# Side-chain changes in a minibinder against bacterial dihydrofolate reductase

A loop arginine, with its long aliphatic stem and charged tip, stood out at the binding site on bacterial dihydrofolate reductase. It lay beside nonpolar residues from the surrounding loops and a nearby helix. The binder was a helical protein of 80 residues.

Target sequence: MPEVVIIAAVAKNRVIGKDNQLIWNIPEDMAHFKALTAGHTVIMGRKTWESLPPRFRPLPGRRNIVISRQAEYPVPGAELADSLDHALTLAASTATVFIIGGEQIYRQAMPLADRLEITEVDLEPEGDAWFPEIHAIDWQIAQKNTPSSQSGTGFSFLSYRRQR

Starting binder sequence: MKYSRKTKREVRRLLERLRREYDRSSSAEKAKKELQKAVKNPSSKEVSSALSLFDWIVFAEDPEDFQEAIKEFEEYVEEQ

This is the structural model for those sequences.
């Protein structure tokens, strides 16, 4: 089984999106996401796939797996899976997979994840998609890094390891 | 989402600056850094919203990809 890593940018109130759009502007986080996922397999739901700009769909330099219940849903340049379990089976020979969203895929992946790479965004915006609660009994912060923000929105990079 | 004429003009001016920086330096990385500076101090919330699409430019892998991505983002903003 691959190492399962969840990567997400999450507001203080756990909001991760609204109307399938970016609700903050943190270039450092996009660069962080790019650096961590480069060369790895990324697994996402259909709505997250559809949110990618066409030029960056699939995300370049990565194996893209898209989860959809729609048989034959077109994913040019990516692989289709009908479930998270199916996606993980497709990636069985891969060392590490990154779960990149959205809400339903994060929720399904949380019980399976070995690590969380969370960008905690210092905002409490309105939204219509949420990240599942990170329970301290299950997860320990292994590293926290709070870079200077170029955009003015505060944020921290948090690495979590599952508690034994 | 609809952008005002003022916002579209400001985005166009930024894009001209990004293209000039690229032409001067032959470096997509330096042009990406100019974008990051513009995001830090946008002239309005509407401009900030329009610029959030440009965060994706970090995925451009070569100069042609950078130029085409900028063109596609500009067209998107103009169409709103």
């Amino acid at each position: 089984m691959p190492e399962v890593v969840i990567i997400a940018a999450v507001a203080k109130n756990r909001v991760i999106g609204k109307d399938n759009q970016l609700i903050w502007n943190i270039p450092e986080d996009m660069a962080h996401f790019k650096a961590l996922t480069a060369g790895h397999t990324v697994i996402m739901g259909r709505k997250t796939w559809e949110s990618l700009p066409p030029r960056f769909r699939p995300l370049p330099g990565r194996r893209n797996i898209v989860i959809s219940r729609q048989a034959e849903y077109p994913v040019p340049g990516a692989e289709l899976a009908d479930s998270l379990d199916h996606a993980l089976t497709l990636a069985a020979s891969t060392a590490t997979v990154f779960i990149i969203g959205g809400e339903q895929i994060y929720r399904q992946a949380m019980p399976l994840a070995d690590r969380l790479e969370i960008t905690e965004v210092d905002l409490e915006p309105e939204g219509d998609a949420w990240f599942p609660e990170i329970h301290a009994i299950d997860w320990q912060i292994a590293q926290k890094n709070t870079p200077s923000s170029q955009s003015g929105t505060g944020f921290s990079f948090l690495s979590y390891r599952r508690q034994r | 989402m609809k952008y005002s004429r003022k916002t579209k003009r400001e985005v166009r001016r930024l894009l001209e600056r990004l293209r000039r920086e690229y032409d001067r330096s032959s470096s997509a990385e330096k042009a990406k850094k100019e974008l990051q500076k513009a995001v830090k101090n946008p002239s309005s919330k509407e401009v900030s919203s329009a610029l959030s699409l440009f965060d994706w430019i970090v995925f451009a892998e070569d100069p042609e990809d950078f130029q085409e991505a900028i063109k596609e983002f500009e067209e998107y903003v103009e169409e709103q």

All structures and binding effects were computed rather than measured, and they may be mistaken.

At the start, binder Trp56 and Phe59 on helix 3 lay against a patch that included target Met30, Phe56 and Leu59. Helix 4 faced target Arg55, while helix 2 and the loop after it reached target Asn25 and Pro27. Each design was built from and compared with the working design, the best one so far.

## Design 1: E68L

E68L was predicted to stabilize the complex. Binder Glu68, on helix 4, had rested against target Arg55 without forming a salt bridge, and leucine kept that contact. A nonpolar side chain probably suited the arginine's stem better than an unpaired carboxylate did. This became the working design.

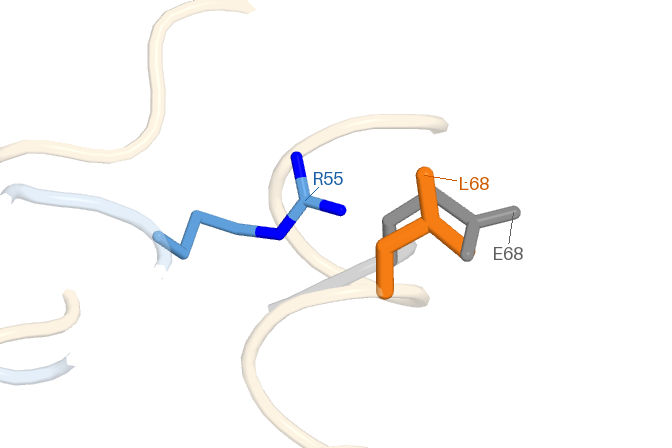
E68L beside target Arg55, with the old side chain in gray, the new one in orange and target residues in blue. Throughout, dashed lines are the polar contacts of just the one model drawn; the text counts only contacts that most of the models share.

## Design 2: K40E, F59M and A60L

K40E, F59M and A60L together came out far behind in the prediction. Binder Lys40 had touched target Ser151, Ala60 had grazed target Phe56, and Phe59 had covered a broad surface including target Met30, Phe33 and Phe56. The variant could not be placed reliably, so the effects of charge reversal, a more flexible residue and added bulk could not be separated. It was discarded.

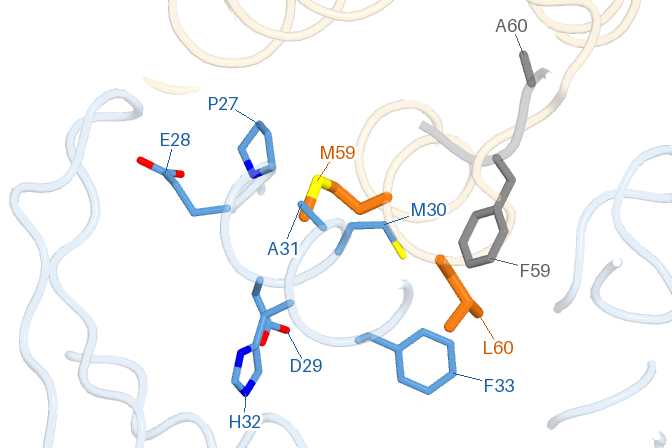
F59M and A60L overlaid on the earlier pose, near target Met30, Ala31 and Phe33.

## Design 3: V39Y and V58W

With V39Y and V58W, predicted binding was greatly reduced. Binder Val39 had sat in a loop against target Asn25 and Ser151. Val58, on helix 3, had touched target Met30 and hydrogen-bonded through its backbone to target Lys34. No dependable binding mode emerged, perhaps because one or both aromatic rings were too large for the space. Both valines stayed.

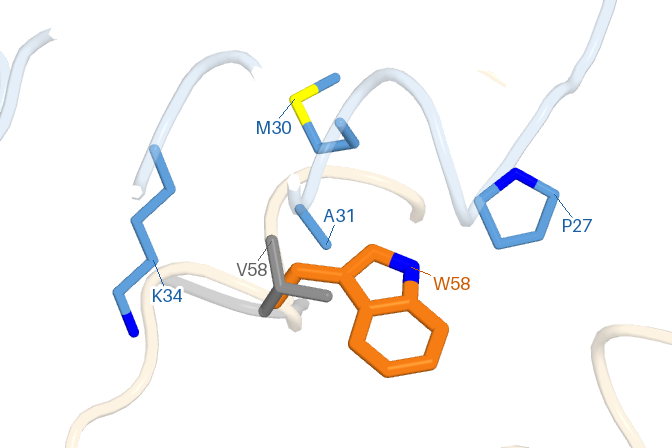
V58W near target Pro27, Met30, Ala31 and Lys34.

## Design 4: V39I and F59L

V39I with F59L was expected to reduce affinity sharply. The pair lengthened the binder side chain next to target Asn25 and shrank the one on the Met30 patch. Both positions remained hydrophobic, yet the position of the binder became uncertain. This design alone could not show which change was responsible, and it was set aside.

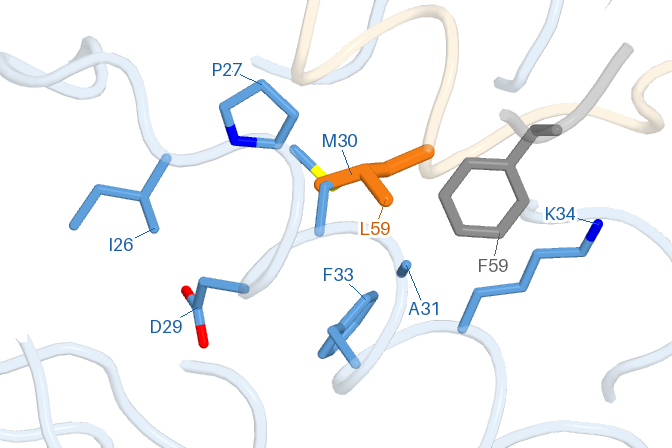
F59L overlaid on the earlier pose, near target Met30, Phe33 and Lys34.

## Design 5: F59P and Y76A

F59P and Y76A were predicted to destabilize the complex severely. Proline removed the ring of binder Phe59 and may have distorted the end of helix 3, since it lacks a backbone amide hydrogen. Alanine removed the group with which binder Tyr76 had hydrogen-bonded to target Gln21. Either loss could have accounted for the absence of a reliable pose, and neither change was kept.

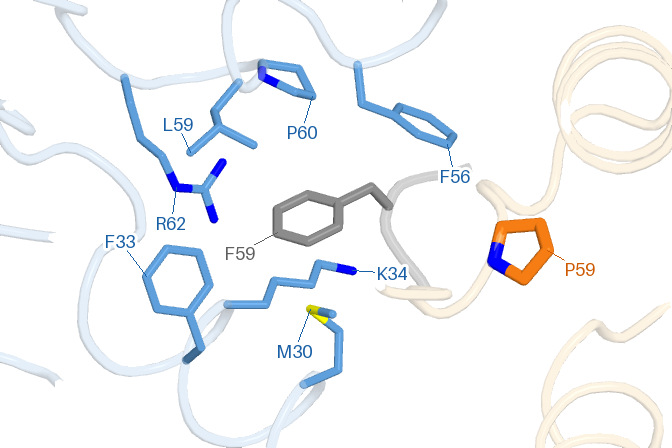
F59P overlaid on the earlier pose, near target Met30, Phe33, Phe56 and Leu59.

## Design 6: D55E and E61D

D55E with E61D came out behind in the prediction. Binder Asp55, on helix 3, had hydrogen-bonded to the backbone of target Ile26 while lying against Pro27 and Met30. Glutamate kept the bond but moved its packing to target Asn25. Binder loop residue 61, previously just brushing target Pro60, gained a salt bridge to target Lys34. That gain may have been outweighed by a poorer fit at position 55. The pair was dropped.

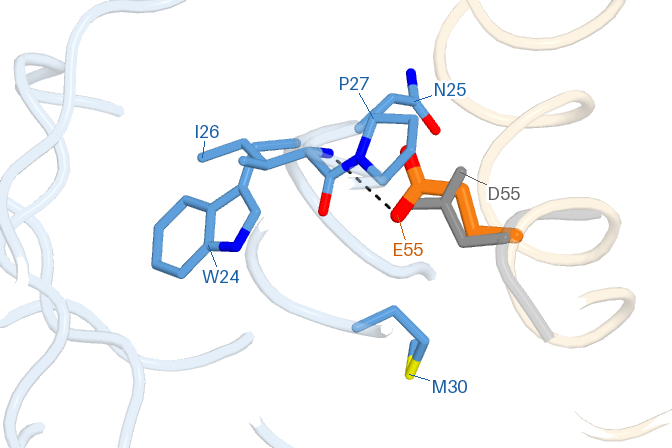
D55E near target Asn25, Ile26, Pro27 and Met30.

## Design 7: V39I

V39I alone was predicted to diminish binding. One extra carbon in the binder residue facing target Asn25 and Ser151 left the complex without a well-defined pose, suggesting little spare room at this loop position. The change could therefore have explained part of the loss in design 4. Val39 was retained.

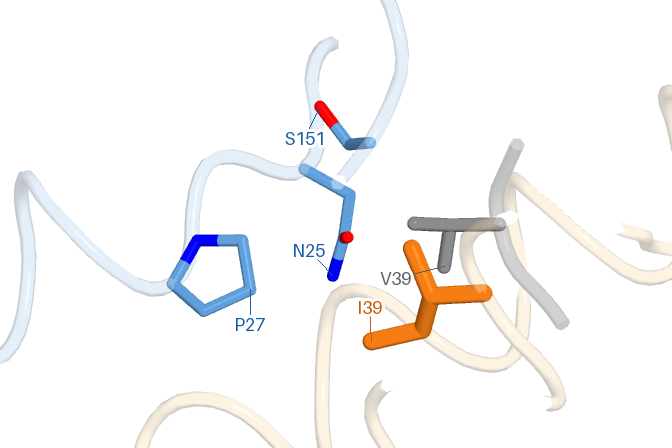
V39I near target Asn25, Pro27 and Ser151.

## Design 8: K33A, Q36N and F59L

K33A, Q36N and F59L together were predicted to boost binding. On binder helix 2, Lys33 had made no lasting contact, whereas alanine lightly touched target Pro27, Gln150 and Ser151. Gln36 had leaned on target Pro27 and Gln150, but the shorter asparagine hydrogen-bonded to both the backbone and side chain of target Asn25. Binder Leu59 covered less than phenylalanine had, yet still met target Met30, Lys34 and Phe56.

Elsewhere, binder Lys32 and Ser52 gained hydrogen bonds to target Asn25 and the Trp24 backbone, respectively, while binder Val39 and Ser48 lost their contacts. The new polar network may have driven the gain, although no change was isolated. Position 59 evidently did not need a ring in this setting. All three changes entered the working design.

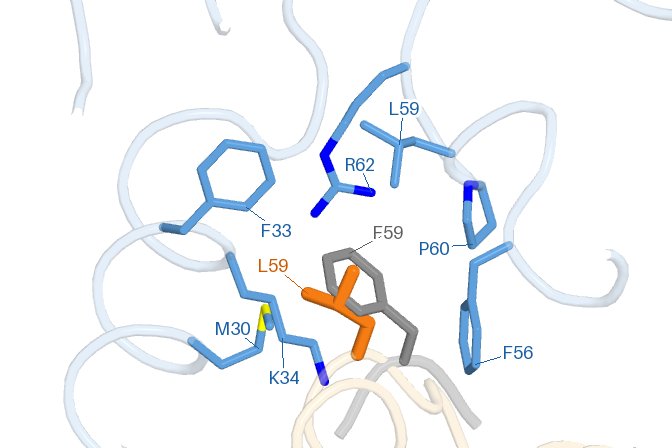
F59L near target Met30, Phe33, Lys34 and Phe56.

## Design 9: V58S

Predicted binding was much reduced by V58S. Binder Val58 had nestled against target Pro27, Met30 and Ala31, and with serine the binder no longer had a convincing placement. Serine could in principle still make the backbone hydrogen bond to target Lys34, so the likelier cause was the loss of nonpolar packing. Valine stayed.

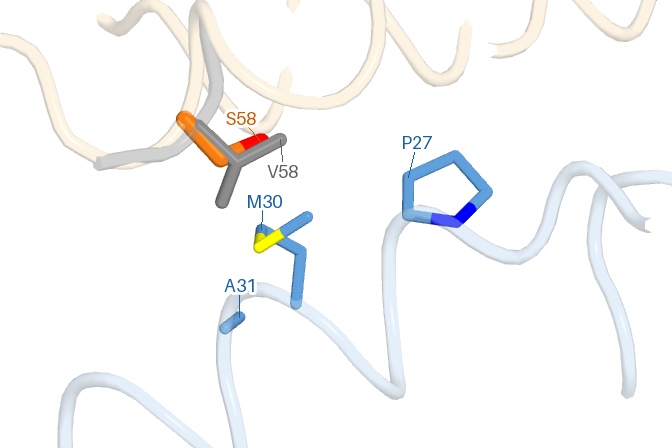
V58S near target Pro27, Met30 and Ala31.

## Design 10: K32L and W56Y

K32L with W56Y was expected to enhance affinity greatly. Binder Leu32 gave up the lysine's hydrogen bond to target Asn25 but stayed against Pro27, a natural partner for a nonpolar side chain. Binder Tyr56 kept the tryptophan's contacts with target Met30, Leu52, Pro53 and Phe56 and added Leu22. Binder Glu29 and Phe73 also gained contacts with target Glu28 and Pro53, respectively. The smaller ring may have seated helix 3 more snugly, but the credit belonged to the pair, which joined the working design.

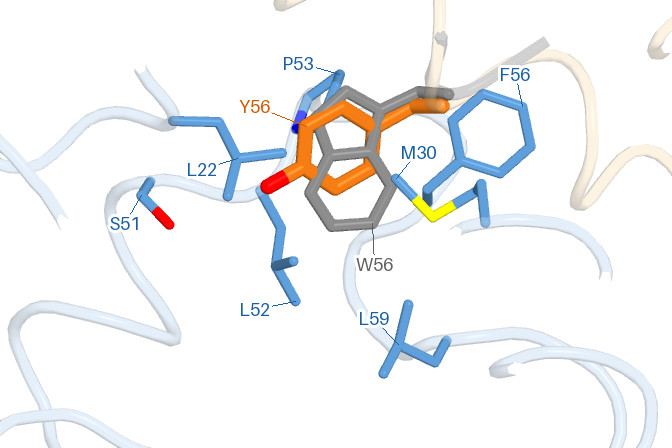
W56Y among target Leu22, Met30, Leu52, Pro53 and Phe56.

## Design 11: N36E and L68D

N36E and L68D were predicted to diminish binding drastically. Binder Asn36 had hydrogen-bonded to the backbone of target Asn25, and glutamate is longer and cannot donate such a bond. Aspartate replaced the leucine lying along target Arg55 with a short, charged group. No trustworthy pose remained to distinguish these effects, although the result agreed with the nonpolar preference at position 68 in design 1. Both changes were rejected.

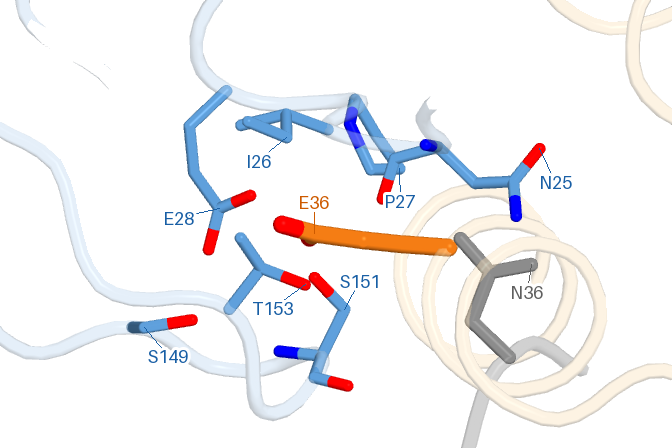
N36E overlaid on the earlier pose, near target Asn25, Pro27 and Ser151.

## Design 12: D65E

D65E left predicted binding essentially unchanged. Binder Asp65, on helix 4, had formed a salt bridge with target Arg55, whereas glutamate only skimmed Arg55, Phe56 and Pro60. Binder Glu61 also lost contact with target Pro60. The bridge apparently contributed little, perhaps because binder Glu72 already paired with the arginine. The working design kept Asp65.

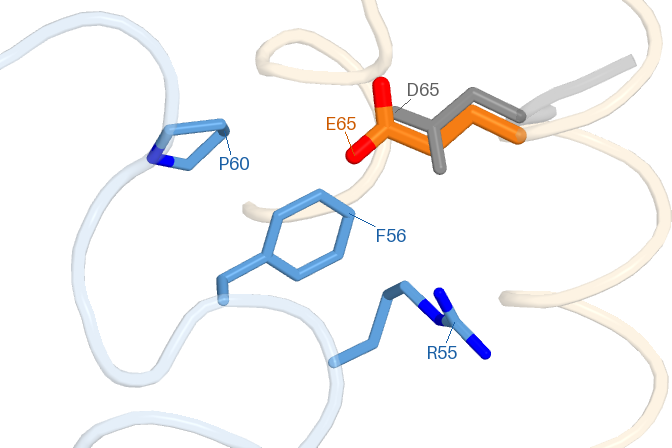
D65E near target Arg55, Phe56 and Pro60.

## Design 13: E72D

E72D came out about level in the prediction. The shorter acid on binder helix 4 preserved both the packing and the salt bridge with target Arg55, suggesting that either length could serve. Binder Asp65 lost its bridge to that arginine, while binder Asn36 and Leu51 gained packing against target Asn25. The change was not adopted from this design.

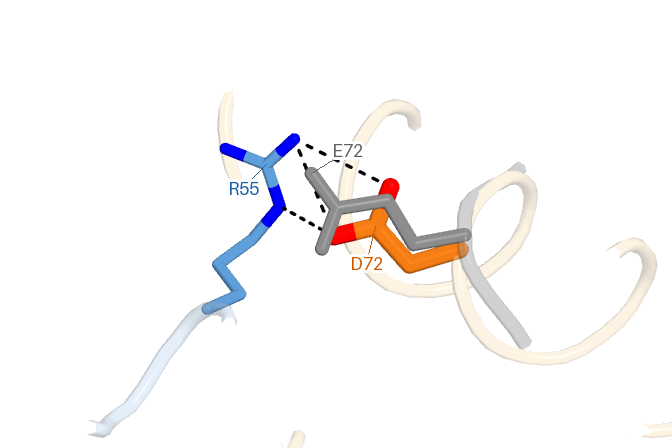
E72D beside target Arg55.

## Design 14: E29R and L59Q

E29R with L59Q came out well behind in the prediction. Binder Glu29, on helix 2, had lain against target Pro27, Glu28 and Ala31, and Leu59 against target Met30, Lys34 and Phe56. Although arginine might have complemented target Glu28, the binder found no clear docking position. A polar amide on the hydrophobic patch was a plausible cause, but it was not tested separately. Neither change was carried forward.

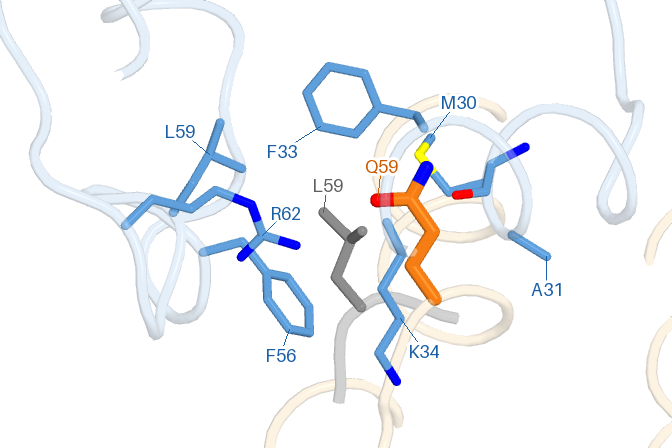
L59Q overlaid on the earlier pose, near target Met30, Lys34 and Phe56.

## Design 15: L18I and E72D

With L18I and E72D, predicted binding was improved. Binder residue 18, on helix 1, had no persistent target contact before or after. Binder Asp72 again kept the salt bridge to target Arg55 while Asp65 lost its own, and binder Leu68 gained a backbone hydrogen bond to the arginine. Because E72D alone had been neutral, the gain pointed to L18I or the combination. An effect on the binder's internal packing was possible, but the contacts did not establish one. Both changes were kept.

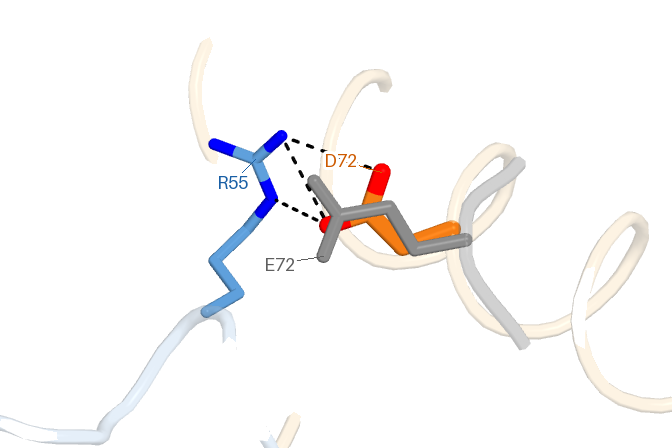
E72D, made together with L18I, beside target Arg55.

## The final design

Design 15 was the best overall and came out far ahead of the start in the prediction, with a confidently modelled interface. It carried L18I, K32L, K33A, Q36N, W56Y, F59L, E68L and E72D.

Final binder sequence: MKYSRKTKREVRRLLERIRREYDRSSSAEKALAELNKAVKNPSSKEVSSALSLFDYIVLAEDPEDFQLAIKDFEEYVEEQ

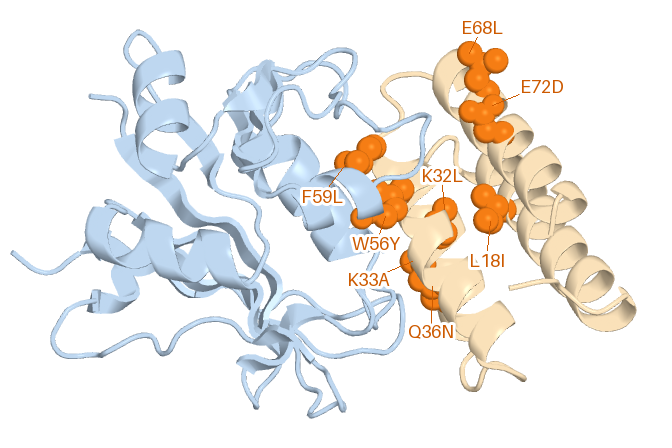
The final complex, with the target in pale blue, the binder in pale orange and side chains that differ from the start as orange spheres.

## What the predictions favored at this site

The predictions favored a closely fitted nonpolar face on binder helix 3. Tyr56 supplied an aromatic ring against target Met30, Leu52, Pro53 and Phe56, Val58 a compact hydrophobic group against Pro27, Met30 and Ala31, and Leu59 further cover for Met30 and Phe56. On helix 2, binder Leu32 lay against target Pro27.

The target loop from Gln21 to Ile26 was met by short hydrogen-bonding side chains: binder Asn36, Ser49, Ser52 and Asp55, although the serines were never varied. Target Arg55 was best served by leucine at binder position 68 and an acid of either length at 72, while the salt bridge from position 65 appeared dispensable.

The predictions argued most directly against serine at binder position 58 and extra bulk at 39. Tryptophan at 58, glutamine, methionine or proline at 59, glutamate at 36 or 55, and aspartate at 68 were also disfavored, though only in combination with other changes.